# Antibody Fv variants against bacterial RidA

A lysine projects from a helix of the bacterial enamine deaminase RidA, and both chains of the starting antibody Fv meet around it. The rest of the site consists of helical surface and neighbouring loops, with a mix of charged and nonpolar side chains.

Target sequence: MEKQFYSGTWQQQRAFSPAVATTGGRTLWVAGHGGLHGADKPLDGDFDGQARQAFKNLAATLEGAGGKLTDIVTMTVFIIDARYGERFIEIRKEFFPSGEYPASALITAAGFARPNMMVEIQCVAVVPE

Starting Fv: VH: QVQLVQSGAEVKKPGSSVKVSCKASGYTFTASFAHWVRQAPGQGLEWMGEILVHSGVTDYNQRFKGRVTITADESTSTAYMELSSLRSEDTAVYYCARYGGGIPFALAIWGQGTLVTVSS VL: DIVMTQTPLSLSVTPGQPASISCRSSQSLLYEDGVTLLHWYLQKPGQSPQLLIYEVSKRASGVPDRFSGSGSGTDFTLKISRVEAEDVGVYYCMQSVYYPYTFGQGTKLEIK

In silico complex, binder last:
């Protein structure tokens, strides 16, 4: 199984790749993950806490399926307000320290399935067979 | 089958530090999360913290007030817990633990424990 | 911190009889998508903890069906339908919804 992260100029600064190519491996189609739980306090109104927890929830789901965060090849990120976009980008860098980022779209949504959600991440991963 | 094998028992003086290792064995891959839990003699279990191995992101029990540092070496499948400024009440068995396959957020796999004795 | 309160703290049970252990959390343990992250562990004498029940009622691999878990919200119960000698040890409930993860104080089960 091989992955190739295509470099960009401005995309790298926003913590995503313009494209990721894969050969082989097993494809995981991963549902959207939010982050309303898992901190030392309620995460209502806490965008940073929810975003960090969404990544941890993704990591846990991927581990159960034999993968890890670095196996994500693309993600679609939904945030409640465009003003959180820069904060999301900085948080994403924490979870991909190698600088090899998935492909991405970052979308402002009118709302989510639960009233206090501020972020949700849906993705596709390719893991070793 | 994943097994977690910890470093051996240690005797430490107050004010010093201890670093306990936890090596995952079993062929397939490194766990995404490693956790540390301790148990003082005759007492219950106390969660100390976790690390997301691939990113290095950590979360700690605030009770330890920055005395605990959890690290991991992905290439050797080994997690570490360092506890500094040791006190006699830090005498405990220290366990590493991880989630089970398909069982996120439940500590299903445990190391054998490492006894750390802090005495003058 | 979420406080996990177990009752009783000690049980002495005749072999073949049922046992029941209660666990109460200081706030709801409902996780995203309706999953309740309440788990039960057994620590046999001289051993590491072992997972018995996860997510309230799901038995871990190899756990006999005489062990069952139930509950919701803040109140949870572990039941052993017929206690056997191998069941001796300390039982802990644990939550993994909020940091720090916290355990109940433990319930010691002994055979009469």
């Amino acid at each position: 199984m091989e992955k190739q992260f295509y470099s960009g100029t401005w995309q790298q600064q926003r913590a995503f790749s313009p494209a990721v190519a894969t050969t082989g491996g097993r494809t995981l189609w991963v549902a959207g993950h939010g982050g309303l739980h898992g901190a030392d306090k309620p995460l209502d109104g806490d965008f940073d806490g929810q975003a960090r927890q969404a990544f941890k929830n993704l990591a846990a789901t991927l581990e159960g399926a034999g993968g890890k965060l670095t196996d994500i090849v693309t993600m679609t990120v939904f945030i409640i307000d465009a003003r959180y976009g820069e904060r999301f980008i900085e948080i994403r860098k924490e979870f991909f320290p190698s600088g090899e980022y998935p492909a991405s779209a970052l979308i402002t949504a009118a709302g989510f399935a639960r009233p206090n959600m501020m972020v949700e991440i849906q993705c596709v991963a390719v893991v070793p067979e | 089958q994943v097994q977690l094998v910890q470093s051996g028992a240690e005797v430490k003086k107050p004010g010093s530090s201890v670093k306990v290792s936890c090596k995952a064995s079993g062929y397939t891959f490194t766990a995404s999360f490693a956790h540390w839990v301790r148990q003082a003699p005759g007492q219950g279990l106390e969660w100390m913290g976790e690390i997301l191995v691939h990113s290095g992101v950590t979360d700690y029990n605030q009770r330890f007030k920055g005395r605990v540092t959890i690290t991991a070496d992905e290439s050797t499948s080994t997690a570490y817990m360092e506890l500094s400024s040791l006190r006699s009440e830090d005498t405990a068995v220290y366990y590493c633990a991880r989630y089970g396959g398909g069982i996120p957020f439940a500590l299903a796999i445990w190391g054998q424990g490492t006894l750390v004795t802090v005495s003058s | 911190d979420i406080v996990m309160t177990q009752t009783p703290l000690s049980l002495s049970v005749t072999p073949g009889q049922p046992a029941s252990i209660s666990c109460r959390s200081s706030q709801s343990l409902l996780y995203e998508d309706g999953v309740t992250l309440l788990h039960w562990y057994l620590q046999k004498p001289g051993q590491s903890p072992q997972l018995l029940i996860y997510e309230v009622s799901k038995r871990a691999s190899g756990v006999p069906d005489r062990f069952s878990g139930s509950g919701s919200g803040t109140d949870f119960t572990l039941k052993i339908s017929r206690v056997e000698a191998e069941d001796v040890g300390v039982y802990y409930c644990m939550q993994s919804v909020y940091y720090p993860y916290t355990f109940g104080q433990g319930t010691k089960l002994e055979i009469k």

All structures and outcomes here are computed rather than measured, with each edit judged by how a structure predictor rates the interface. HC and LC mark the binder's heavy and light chains, and residues without a chain label belong to the target. Numbering is sequential along each chain.

At the start, that lysine, Lys56, forms salt bridges with HC Glu50 and HC Asp59, hydrogen-bonds to LC Tyr99 and lies against HC Phe33.

## HC V57K

HC Val57, in CDR-H2, rests against Glu94 and Phe95. With lysine in its place, predicted affinity falls sharply, and the model cannot place the Fv reliably. Although lysine could in principle pair with Glu94, the position probably needs a compact nonpolar group against the Phe95 ring. The starting design remains the parent.

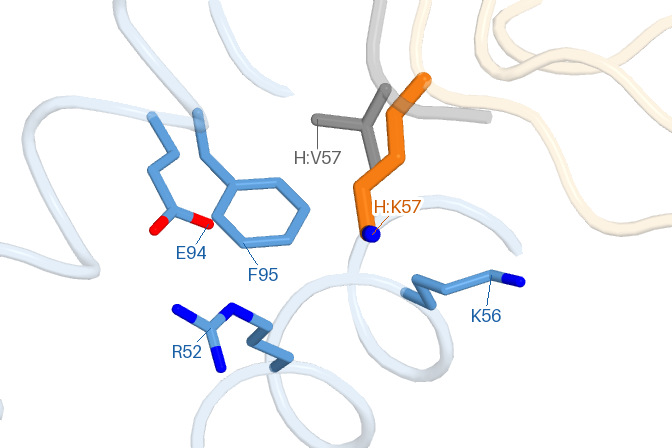
HC V57K beside Arg52, Lys56, Glu94 and Phe95, with the old side chain gray, the new one orange and target residues blue. Each close-up shows one of several predicted models, with close polar atoms joined by dashes; the text goes by what most predictions agree on, which may be fewer bonds.

## LC L30E

LC Leu30, in CDR-L1, has no persistent contact with the target. The glutamate variant comes out about level in the prediction. It finds no partner either, which may explain the indifference, although the HC Val57 contact with Glu94 and the LC Tyr99 bond to Lys56 drop out. The edit is not kept.

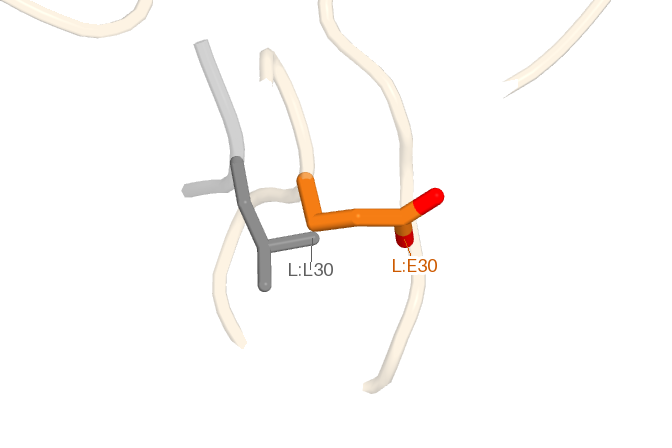
LC L30E, with no target residue near enough to draw.

## LC Y99R

LC Tyr99, in CDR-L3, lies against Gly38 and Ala39, pairs its backbone with Ala39 and hydrogen-bonds to Lys56. The arginine variant is expected to be a weaker binder and is set aside. Arginine bonds to the backbone of Gly38 and Ala39 but not to Lys56, and the HC Glu50 salt bridge to that lysine disappears. Positive charge near Lys56 may disturb its partners more than new HC contacts at Glu63 and Gly64 can offset.

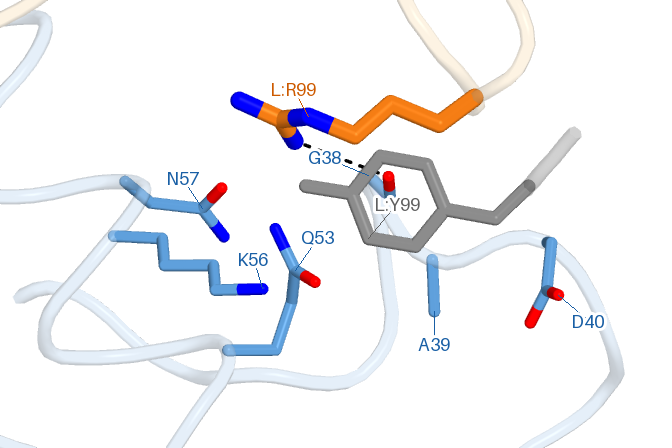
LC Y99R with Gly38, Ala39, Gln53 and Lys56.

## HC H54I and HC G102K

HC His54, in CDR-H2, leans on Lys68, while HC Gly102, in CDR-H3, grazes Gly64. This variant comes out ahead in the prediction and becomes the parent. HC Ile54 sits against Thr70, and HC Lys102 still only brushes Gly64. The pose shifts, bringing HC Ala31 against Glu63 and Lys68. Isoleucine may suit the methyl group of Thr70, but neither edit is tested alone.

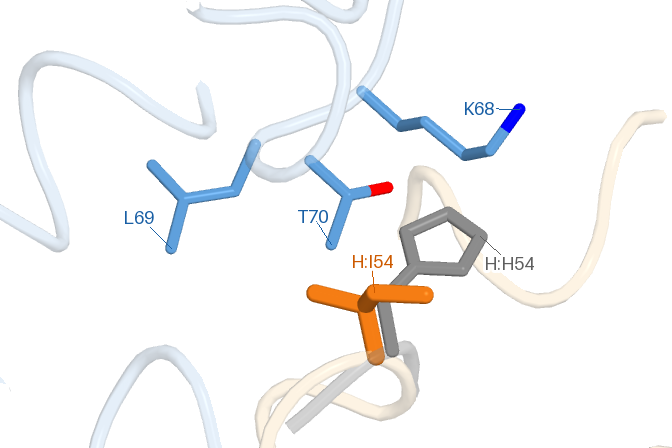
HC H54I with Lys68, Leu69 and Thr70.

## HC F105V

In CDR-H3, HC Phe105 spans Gly38 and Ala39 on a loop and Asn57 and Ala60 on a helix. Valine puts the variant far behind in the prediction, leaving the parent unchanged. No dependable pose emerges, probably because valine is too short to fill the space between loop and helix.

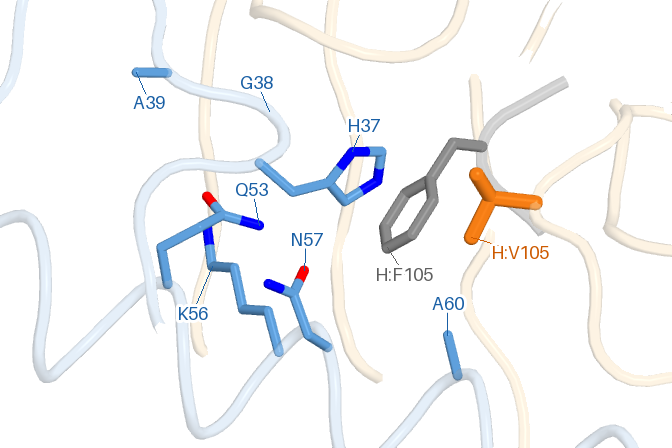
HC F105V with Gly38, Ala39, Asn57 and Ala60.

## HC D59N and HC F105G

In the parent, HC Asp59 of CDR-H2 forms salt bridges with Arg52 and Lys56, and HC Phe105 lies between loop and helix. Predicted affinity falls steeply with these edits, and both are dropped. The binding mode becomes uncertain. Losing the ring could suffice, given the valine result, so the cost of neutralising the aspartate is unknown.

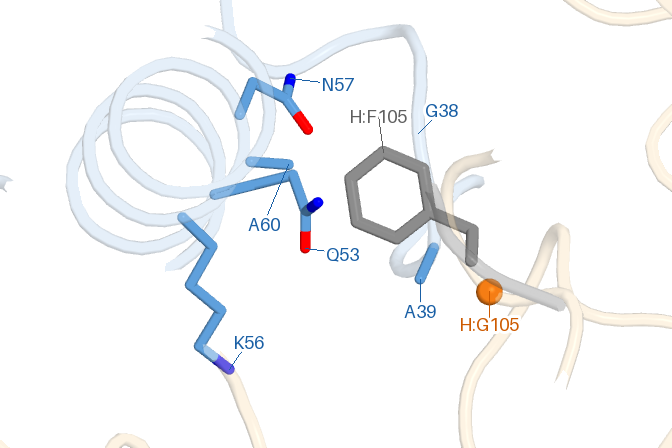
HC F105G laid onto the parent's pose, with Gly38, Ala39, Asn57 and Ala60.

## HC D59V and LC Y31L

HC Asp59 pairs with Arg52 and Lys56. LC Tyr31, in CDR-L1, hydrogen-bonds to the backbone from Leu36 to Gly38 and touches Leu36, His37 and Lys41. The variant is expected to be a much weaker binder and is not retained. The model settles on no clear pose. Both edits exchange polar partners for hydrocarbon, and either could be responsible.

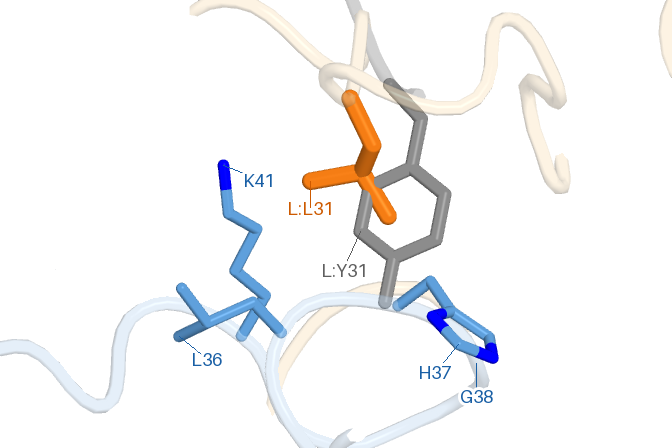
LC Y31L laid onto the parent's pose, with Leu36, His37, Gly38 and Lys41.

## HC D59Y and LC Y98V

These edits replace HC Asp59, the partner of Arg52 and Lys56, and LC Tyr98, which rests on Lys41 from CDR-L3. The variant comes out far behind in the prediction, without a trustworthy pose, and the parent stands. A bulky neutral ring in place of the carboxylate is a plausible cause, though the LC edit may contribute.

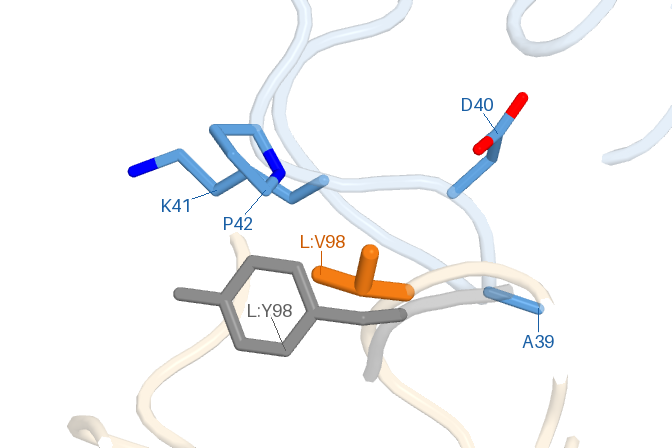
LC Y98V laid onto the parent's pose, with Ala39, Asp40, Lys41 and Pro42.

## HC Y99L

HC Tyr99, in CDR-H3, makes only glancing contact with Ala39. Predicted affinity falls with leucine, so tyrosine stays. Leucine has no lasting target contact, and LC Tyr99 loses its bond to Lys56. Direct contacts explain little here; the ring may help position neighbouring binder residues.

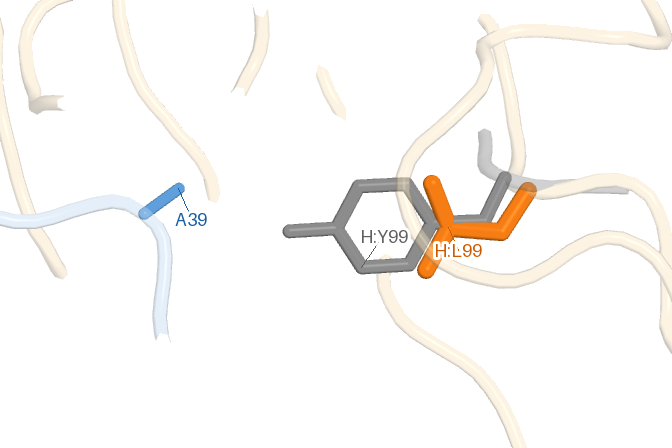
HC Y99L with Ala39.

## HC G101E

The backbone of HC Gly101, in CDR-H3, hydrogen-bonds to that of Gly64. The glutamate variant is expected to be a far weaker binder and is discarded. Glutamate merely skims Gly64, and HC Ser32 loses a hydrogen bond to Glu63. The loop may need glycine's flexibility, or nearby Glu63 may repel the added acid.

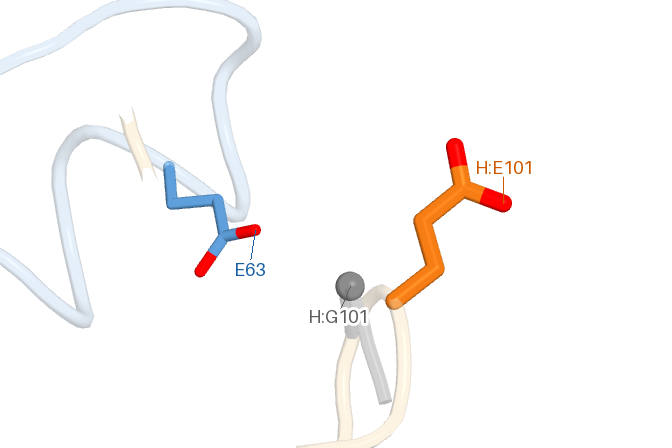
HC G101E with Glu63.

## HC T28D and LC Y31D

HC Thr28, in CDR-H1, has no regular target partner, whereas LC Tyr31 engages Leu36 through Gly38 and Lys41. Predicted affinity rises, and both edits enter the parent. HC Asp28 forms a salt bridge with Lys68, which also gains a hydrogen bond from HC Thr30. LC Asp31 keeps only the contact with His37, and LC Glu32 loses a salt bridge to Arg114. The new charge pair is an appealing explanation, but the edits' shares cannot be separated.

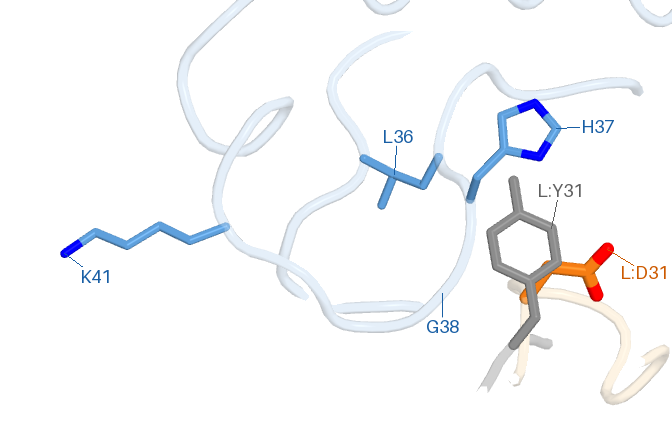
LC Y31D with Leu36, His37, Gly38 and Lys41.

## LC Y98D

LC Tyr98 now lies against His37 and Asp40 and bonds to the Asp40 backbone. The aspartate variant comes out ahead in the prediction and is carried forward. LC Asp98 still touches His37 and adds a salt bridge with Lys41, so matching that charge probably helps. CDR-L1 may contribute too: LC Ser28 gains a hydrogen bond to Asp40, and LC Glu32 to the Gly34 backbone. The HC Gly101 bond to Gly64 is lost, suggesting that this bond is dispensable.

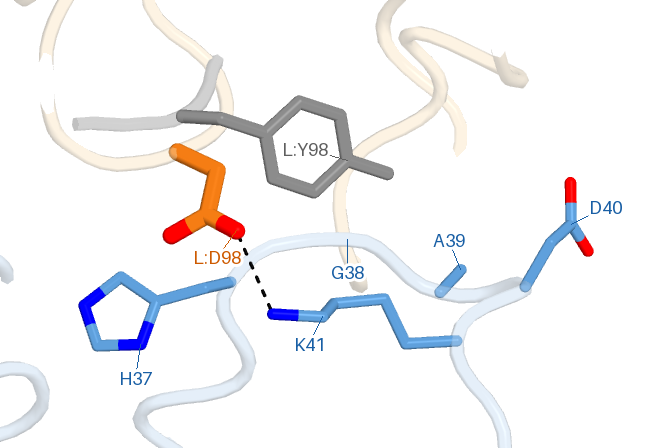
LC Y98D with His37, Asp40 and Lys41.

## LC D31Y and LC Y99F

LC Asp31 now just reaches Ala39 and Arg114, while LC Tyr99 rests on His37 and hydrogen-bonds to Gln53 and Lys56. Predicted affinity falls a long way, and neither edit is kept. The restored LC Tyr31 contacts His37 and bonds to Asn57, but LC Phe99 hardly meets Gln53 or Lys56, and LC Glu32 leaves Gly34. The missing hydroxyl is a likely factor, though it is not isolated.

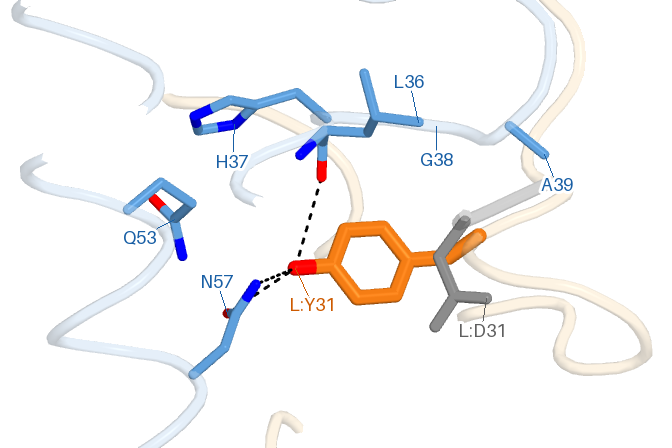
LC D31Y with Leu36, His37, Gln53 and Asn57.

## LC L30E and LC D31Y

In this parent, LC Leu30 sits against Ala39 and pairs with its backbone, while LC Asp31 lightly touches Ala39 and Arg114. The variant comes out behind in the prediction, so the parent holds. LC Glu30 only grazes Gly38, LC Tyr31 again meets His37 and Asn57, and the CDR-L1 bonds to Asp40 and Gly34 vanish. LC L30E, neutral earlier, may matter now that leucine has a contact to lose, or the larger tyrosine may displace the loop.

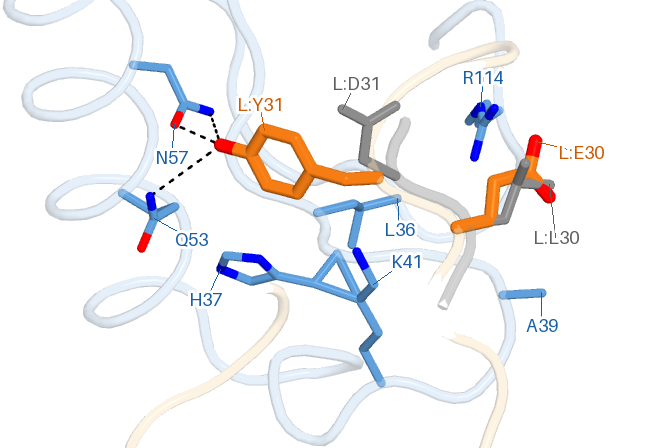
LC D31Y and LC L30E with His37, Ala39, Asn57 and Arg114.

## What the predictions favor

The best design carries HC T28D, HC H54I, HC G102K, LC Y31D and LC Y98D. It is expected to be a much stronger binder than the start, and its interface is modelled with confidence.

Final Fv: VH: QVQLVQSGAEVKKPGSSVKVSCKASGYDFTASFAHWVRQAPGQGLEWMGEILVISGVTDYNQRFKGRVTITADESTSTAYMELSSLRSEDTAVYYCARYGGKIPFALAIWGQGTLVTVSS VL: DIVMTQTPLSLSVTPGQPASISCRSSQSLLDEDGVTLLHWYLQKPGQSPQLLIYEVSKRASGVPDRFSGSGSGTDFTLKISRVEAEDVGVYYCMQSVDYPYTFGQGTKLEIK

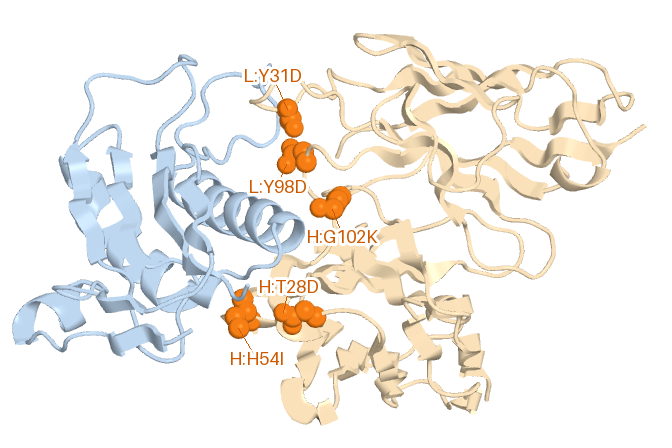
The whole final complex, with the target pale blue, the binder pale orange and side chains that differ from the start as orange spheres.

The predictions favor acids facing the target's lysines: HC Glu50 and HC Asp59 at Lys56, HC Asp28 at Lys68 and LC Asp98 at Lys41. Only the last is supported by a single edit. HC Arg98 supplies the opposite pairing at Glu63.

Between these charges, the preferred surface is nonpolar, with a large ring at HC 105 against Asn57 and Ala60, a compact hydrophobe at HC 57 against Phe95 and, less certainly, isoleucine at HC 54 beside Leu69 and Thr70. Tyrosine is favored at LC 99, where it bonds to Gln53 and Lys56, and at HC 99, perhaps as support.

The predictions argue against positive charge at HC 57 or LC 99, a smaller side chain at HC 105, and glutamate in place of HC Gly101. On the evidence of paired edits, they also discourage removing the charge at HC 59, or restoring LC Tyr31 once CDR-L1 lies along the loop from Gly34 to Asp40.